User: A tryptophan on a helix stands out in this site, alongside other aromatic residues and several acidic ones. The target is a putative addiction module antidote protein from Pseudomonadota, possibly just one domain of it.

Target: MKTCAKHDDWLMCQLADVEFAAEYLNAASEDEDPASYLAALRKVVEARGGMAFVAEKTNLSRETLYRTLSSRGNPTIRTLNAVLKATGLRFGVSANAS

Starting nanobody: QVQLVESGGGLVQAGGSLRLSCAASGISFRPKSSAWYRQDPGKQRALVARIMPRGIIKYDDSVKGRFTISRDNAKNTVHLQMNSLKPEDTAVYYCNAFSYSKDAPYWGQGTQVTVSS

Predicted structure:
């Protein structure tokens, strides 16, 4: 059985599961505020390698990656796809359930 | 007020079956990741099974083929069908739901499952 050592680490432990991370980001994308998605993506990056690892995989400086994923950031589609790929994910779309 | 209430636990002989149920009020399971965890004395809670909003299911290796998680969105319930029970399955079982929008887990109070040899 997999366990986590601390209650506050529970979410980070869950985000190590790539399928949970995908659902986490998909849910965040339903919010109108892009800052919600960027906050979720920062957590996924931290859980799945960390900022330094992802910056290296995306060929960005750590400072640039941090700024791009900050609440005021506006990553390009190219940067977003690169960050997702570095964390074991890919961009996709689904139909609205209206 | 959010509540998760487990039921269906109890004492059963090895080889038997139990069906755990979790009813939610104040939240809906449909948009959430739902799960069953178990807790052994002195240990942290461990994932047994998870069903995600889009229907992806994960099981701990020790229960694959014996346990089935399911969700009934109309009744707002999650279930764990536990077949071929072993003494090693003895634990307190907790219902869990994770709200992606609130970034928050919810937990039930637990139900005891005891499997005698």
């Amino acid at each position: 059985m997999k366990t986590c050592a601390k209650h506050d680490d529970w979410l980070m432990c869950q985000l190590a599961d790539v399928e949970f991370a995908a659902e986490y980001l998909n849910a965040a994308s339903e919010d109108e505020d892009p800052a919600s998605y960027l906050a979720a993506l920062r957590k996924v990056v931290e859980a799945r390698g960390g900022m330094a690892f992802v910056a290296e995989k995306t060929n960005l400086s750590r400072e640039t990656l941090y700024r791009t994923l900050s609440s005021r950031g506006n990553p390009t589609i190219r940067t977003l796809n690169a960050v997702l790929k570095a964390t074991g994910l890919r961009f996709g779309v689904s139909a609205n359930a209206s | 007020q959010v509540q998760l209430v487990e039921s269906g636990g109890g004492l059963v002989q090895a080889g038997g079956s139990l069906r755990l149920s979790c009813a939610a009020s104040g939240i809906s399971f449909r948009p959430k990741s739902s799960a069953w965890y178990r807790q052994d004395p002195g240990k942290q809670r461990a994932l047994v099974a998870r069903i995600m909003p889009r229907g992806i299911i994960k099981y701990d290796d020790s229960v694959k083929g014996r346990f089935t998680i399911s969700r009934d969105n109309a009744k707002n319930t999650v279930h764990l069908q536990m077949n071929s029970l072993k003494p090693e399955d003895t634990a307190v079982y907790y219902c869990n739901a994770f709200s992606y929008s609130k970034d928050a887990p919810y937990w039930g109070q637990g139900t005891q499952v005891t499997v005698s040899s």

How should I read what follows?

Advisor: Every structure and outcome here is a computed expectation, and real binding may differ. Each candidate is compared with the template, the best design so far. Numbering is sequential along each chain, with no antibody scheme applied.

User: The nanobody's Tyr100, in CDR3, rests against the target's Phe20, Glu23, Tyr24 and Ala27. What does Y100L do?

Advisor: It is predicted to destabilize the complex, and no reliable pose emerges. Leucine probably cannot cover the helix surface that the broad ring spans.

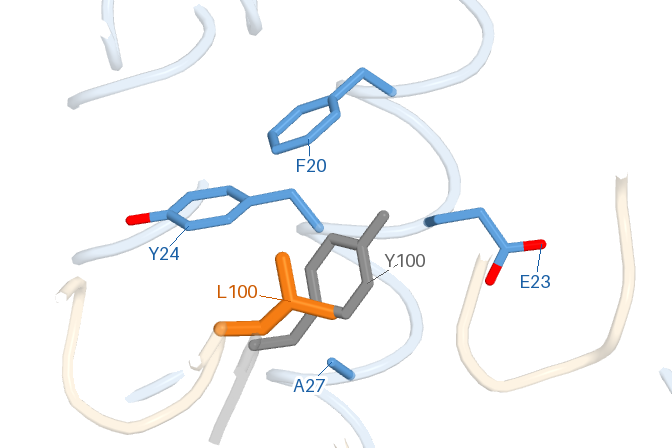
Y100L near the target's Phe20, Glu23, Tyr24 and Ala27, with the old side chain gray, the new one orange and target residues blue. The close-ups each come from a single predicted structure, whose polar contacts are dashed; the discussion ignores those that don't recur across predictions.

User: In the same loop, Phe98 touches the target's Trp10, Leu11, Phe20 and Tyr24, while Asp103 hydrogen-bonds to its Tyr24 and pairs with its Lys43. How about F98L with D103W?

Advisor: The pair is predicted to be damaging, again leaving the pose uncertain. Losing the ring, the charge or both could be responsible.

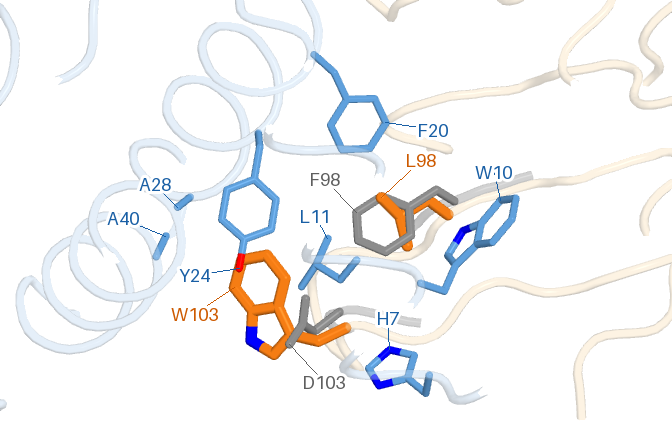
F98L and D103W among target residues including Trp10, Leu11, Phe20 and Tyr24.

User: CDR2's Met52 lies against the target's Glu19, Phe20 and Glu23. And M52N?

Advisor: This is predicted to destabilize the complex severely, with no dependable placement. A short polar amide is probably a poor cover for Phe20 and the glutamates' carbon stems.

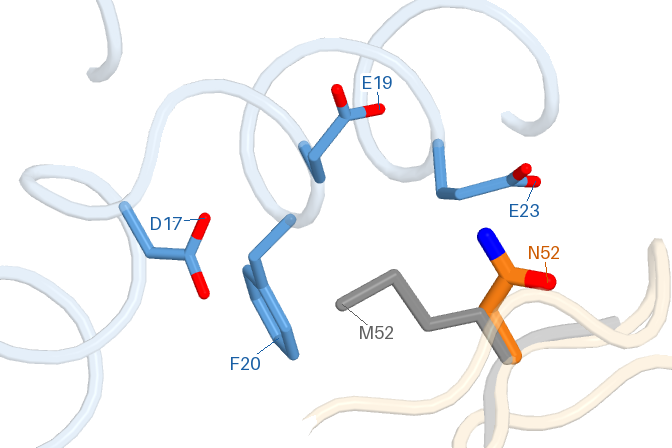
M52N laid onto the template's pose, by the target's Asp17, Glu19, Phe20 and Glu23.

User: Next are P53R and D103E. CDR2's Pro53 touches the target's Glu23, and Asp103 meets its Tyr24 and Lys43.

Advisor: Together they are predicted to stabilize the complex, giving a new template. Arg53 reaches the target's Ala27 and forms a salt bridge with Glu30, as does the binder's Arg54. Glu103 keeps the Lys43 bridge and lies against that lysine. Better charge pairing is plausible, though neither edit can claim the gain alone.

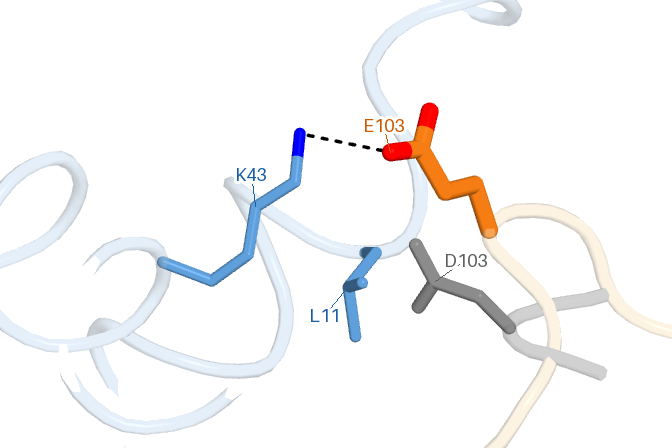
D103E by the target's Leu11 and Lys43, with the old binder laid onto the new pose.

User: CDR3's Pro105 sits against the target's Trp10. What happens with P105V?

Advisor: It is predicted to be tolerated, without gain, so the template stands. Val105 touches the target's His7 as well as Trp10, and the binder's Glu103 hydrogen-bonds to Tyr24. Either small nonpolar residue seems to serve.

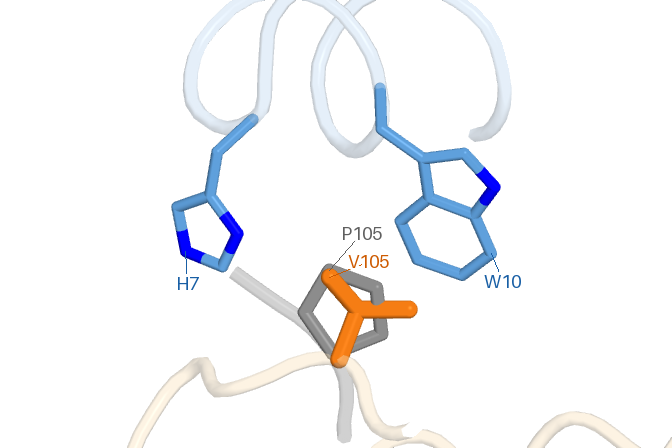
P105V beside the target's His7 and Trp10.

User: CDR2's Arg50 hydrogen-bonds to the target's Gln14 and touches Phe20, while Arg53 meets Ala27 and Glu30. What of R50K with R53H?

Advisor: The combination is predicted to be damaging. Lys50 keeps the Gln14 bond and pairs with the target's Asp17, but leaves Phe20. His53 makes a backbone hydrogen bond to Glu23 in place of arginine's contacts. The shorter, mostly neutral histidine may be the cost, but the edits are not separated.

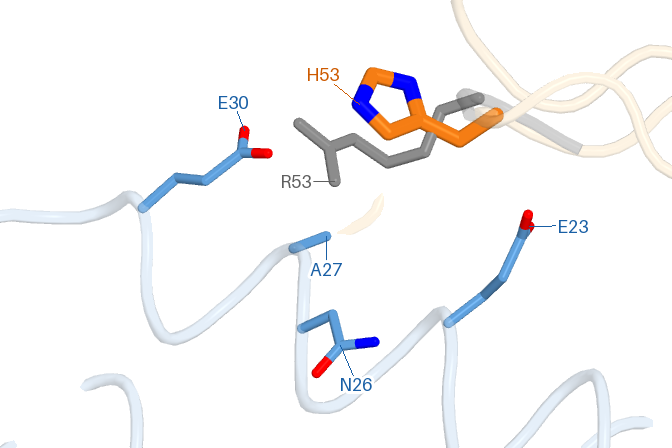
R53H near the target's Glu23, Asn26, Ala27 and Glu30.

User: Back to Met52, over the target's Glu19, Phe20 and Glu23. How does M52R fare?

Advisor: It is predicted to be highly damaging, and no trustworthy pose results. Despite the nearby acids, this spot probably needs a nonpolar partner for Phe20.

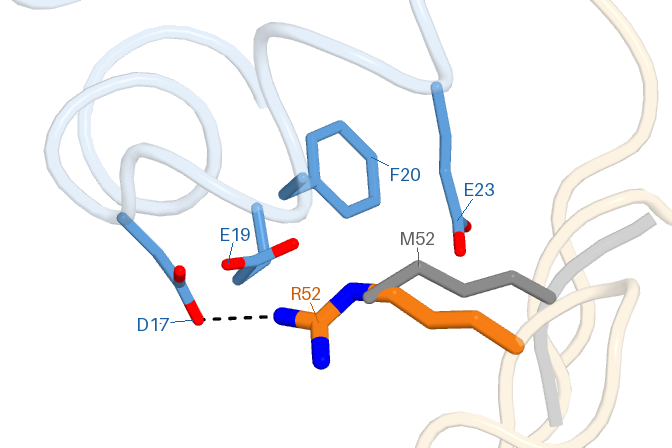
M52R by the target's Asp17, Glu19, Phe20 and Glu23.

User: And M52L, against those same residues?

Advisor: Leucine is predicted to be advantageous and enters the template. It keeps methionine's contacts, perhaps with less flexibility to give up. Nearby, the binder's Arg50 trades the target's Gln14 for a salt bridge with Asp17, and Arg54 trades Glu30 for a backbone hydrogen bond to Glu23.

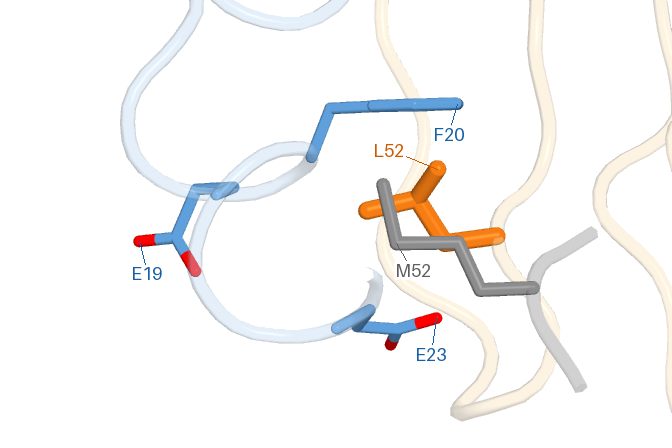
M52L against the target's Glu19, Phe20 and Glu23.

User: Pro105 still touches the target's Trp10. What does P105V do on this template?

Advisor: The edit is predicted to be neutral and is not kept. Valine holds the Trp10 contact and the binder's Glu103 again gains Tyr24, apparently to no net benefit.

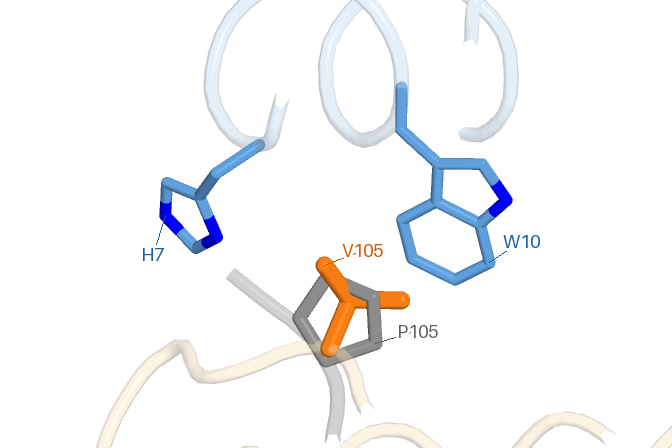
P105V near the target's His7 and Trp10.

User: Now R54G with F98I. CDR2's Arg54 touches the target's Glu23 and bonds to it through the backbone; Phe98 meets Trp10, Leu11, Phe20 and Tyr24.

Advisor: These are predicted to destabilize the complex greatly. Gly54 retains only the backbone bond, and Ile98 loses the target's Leu11 and Tyr24. An underfilled hydrophobic patch is a likely cause, although glycine may also loosen CDR2.

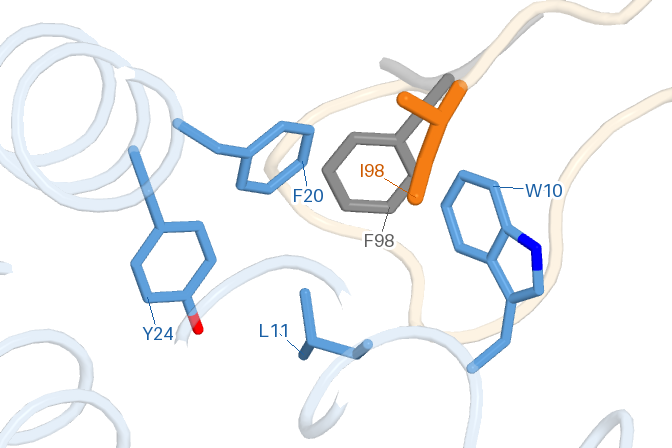
F98I among the target's Trp10, Leu11, Phe20 and Tyr24.

User: CDR1's Ser33 only grazes the target's Phe20. What about S33I?

Advisor: That edit is predicted to be very damaging. Ile33 does lie against Phe20, but the binder's Arg53 loses the target's Ala27, and framework Gln44 loses Ala5. The added bulk may nudge the nanobody out of register.

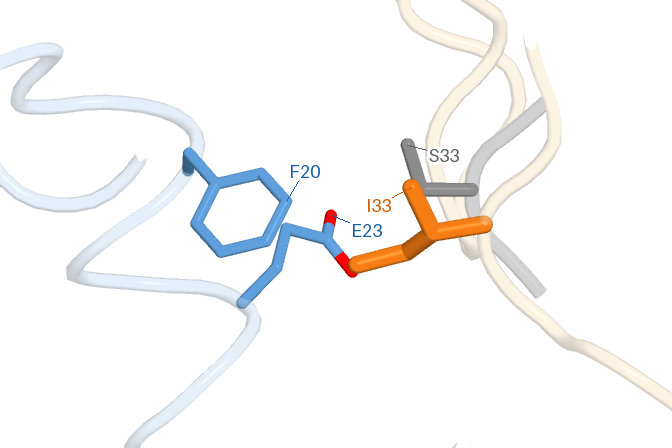
S33I near the target's Phe20 and Glu23.

User: What does R54S do, given Arg54's contact and backbone bond with the target's Glu23?

Advisor: It is predicted to stabilize the complex and is carried forward. Ser54 keeps the backbone bond and adds a side-chain hydrogen bond to Glu23, though the binder's Gln44 leaves Ala5. A short hydroxyl seems to suit this carboxylate better than a long, mobile arginine.

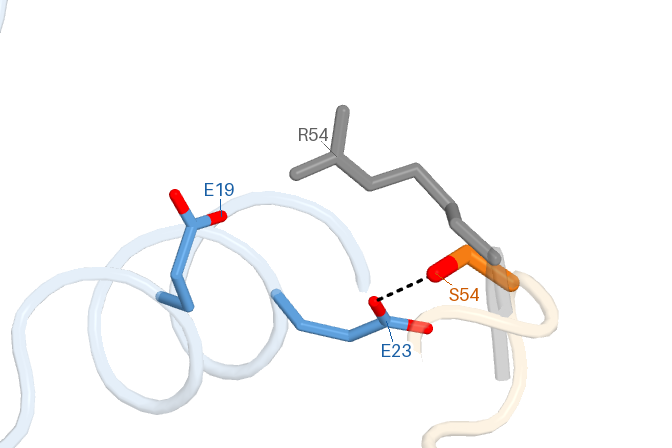
R54S beside the target's Glu19 and Glu23.

User: Suppose Y100L and P105V come together. Tyr100 covers the target's Phe20, Glu23, Tyr24 and Ala27, and Pro105 touches Trp10.

Advisor: The two are predicted to destabilize the complex sharply. Leu100 reaches only Tyr24 and Ala27, while Val105 keeps Trp10. On earlier templates, valine alone is neutral and leucine alone harmful, which points to the missing ring.

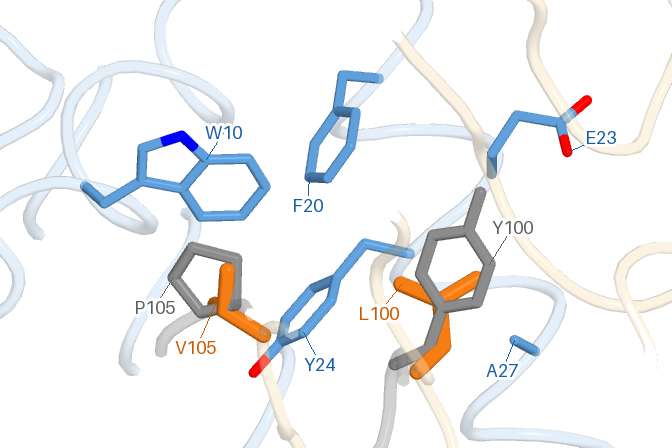
Y100L and P105V with the target's Trp10, Phe20, Glu23, Tyr24 and Ala27.

User: How about S33I with S99D? Ser33 brushes the target's Phe20, and CDR3's Ser99 has no lasting target contact.

Advisor: This candidate is predicted to be severely damaging. Ile33 meets Phe20, but the binder's Leu52 and Tyr100 both lose it, and Tyr100 shifts from Glu23 toward Ala28. Isoleucine probably crowds its neighbors. Asp99 makes no steady contact, and its share is unknown.

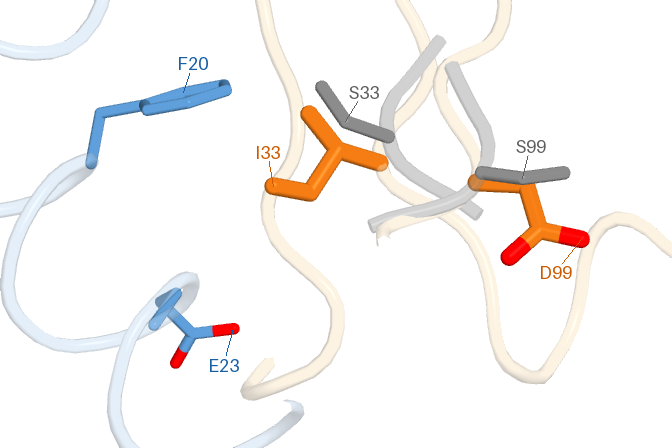
S33I and S99D, shown with the target's Phe20 and Glu23.

User: And P31D with P105V? CDR1's Pro31 has no consistent target contact, while Pro105 rests on Trp10.

Advisor: The pair is predicted to be advantageous, and both edits join the template. Val105 keeps Trp10 and the binder's Glu103 gains Tyr24, while Arg50 and Tyr100 leave Phe20. Asp31 has no steady partner, so the contacts do not explain the gain. Valine's earlier neutrality hints at an indirect role for Asp31, which is never tried alone.

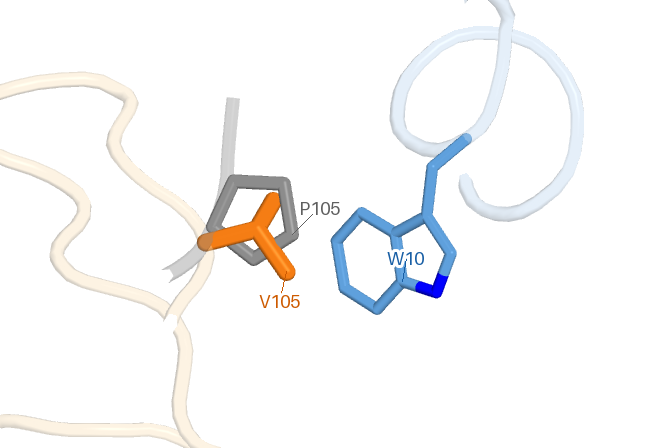
P105V against the target's Trp10.

User: Phe98 still lies among the target's Trp10, Leu11, Phe20 and Tyr24. What does F98R do?

Advisor: Arginine is predicted to destabilize the complex substantially. It retains only Trp10 and Phe20, and the binder's Val105 and framework Tyr37 lose their Trp10 contacts. Gains elsewhere, including Tyr100 returning to Phe20, do not compensate. A charged group probably sits badly in this hydrophobic cluster.

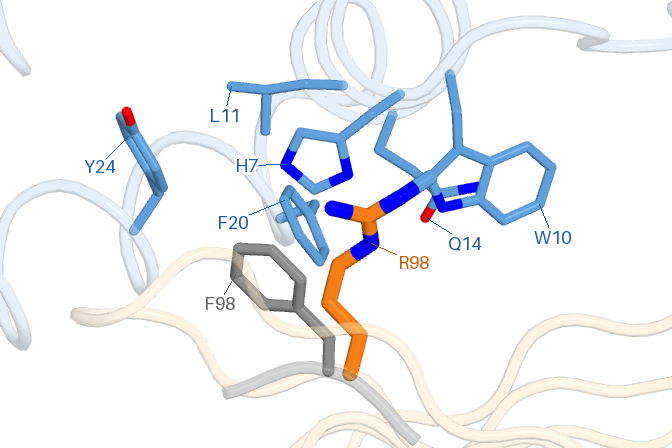
F98R among target residues including Trp10, Leu11, Phe20 and Tyr24.

User: Which design comes out best overall?

Advisor: The one carrying P31D, M52L, P53R, R54S, D103E and P105V. It is predicted to form a far more stable complex than the start, with a confidently modelled interface.

Final nanobody: QVQLVESGGGLVQAGGSLRLSCAASGISFRDKSSAWYRQDPGKQRALVARILRSGIIKYDDSVKGRFTISRDNAKNTVHLQMNSLKPEDTAVYYCNAFSYSKEAVYWGQGTQVTVSS

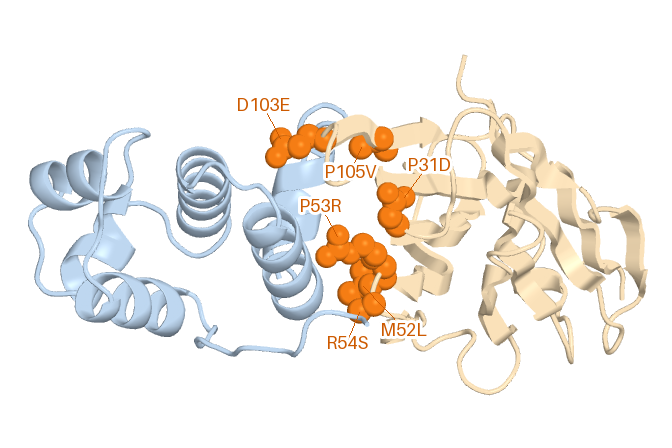
The whole final complex, with the target pale blue, the binder pale orange and side chains that differ from the start as orange spheres.

User: So what does this target want from a binder?

Advisor: The predictions favor a nonpolar center with polar partners around it. The binder's aromatic Phe98 fills the patch formed by the target's Trp10, Leu11, Phe20 and Tyr24, with Tyr100 alongside over Glu23, Tyr24 and Ala27. Leucine at binder position 52 covers Phe20. Valine or proline at 105 touches Trp10, to which the binder's Tyr37 hydrogen-bonds.

At the rim, they favor the binder's Arg50 and Lys58 opposite Asp17, Arg53 opposite Glu23 and Glu30, a small hydroxyl at 54 for Glu23, and Glu103 for Lys43 and Tyr24. They disfavor giving up the binder's rings at 98 or 100, polar or charged side chains at 52, and isoleucine's bulk at 33.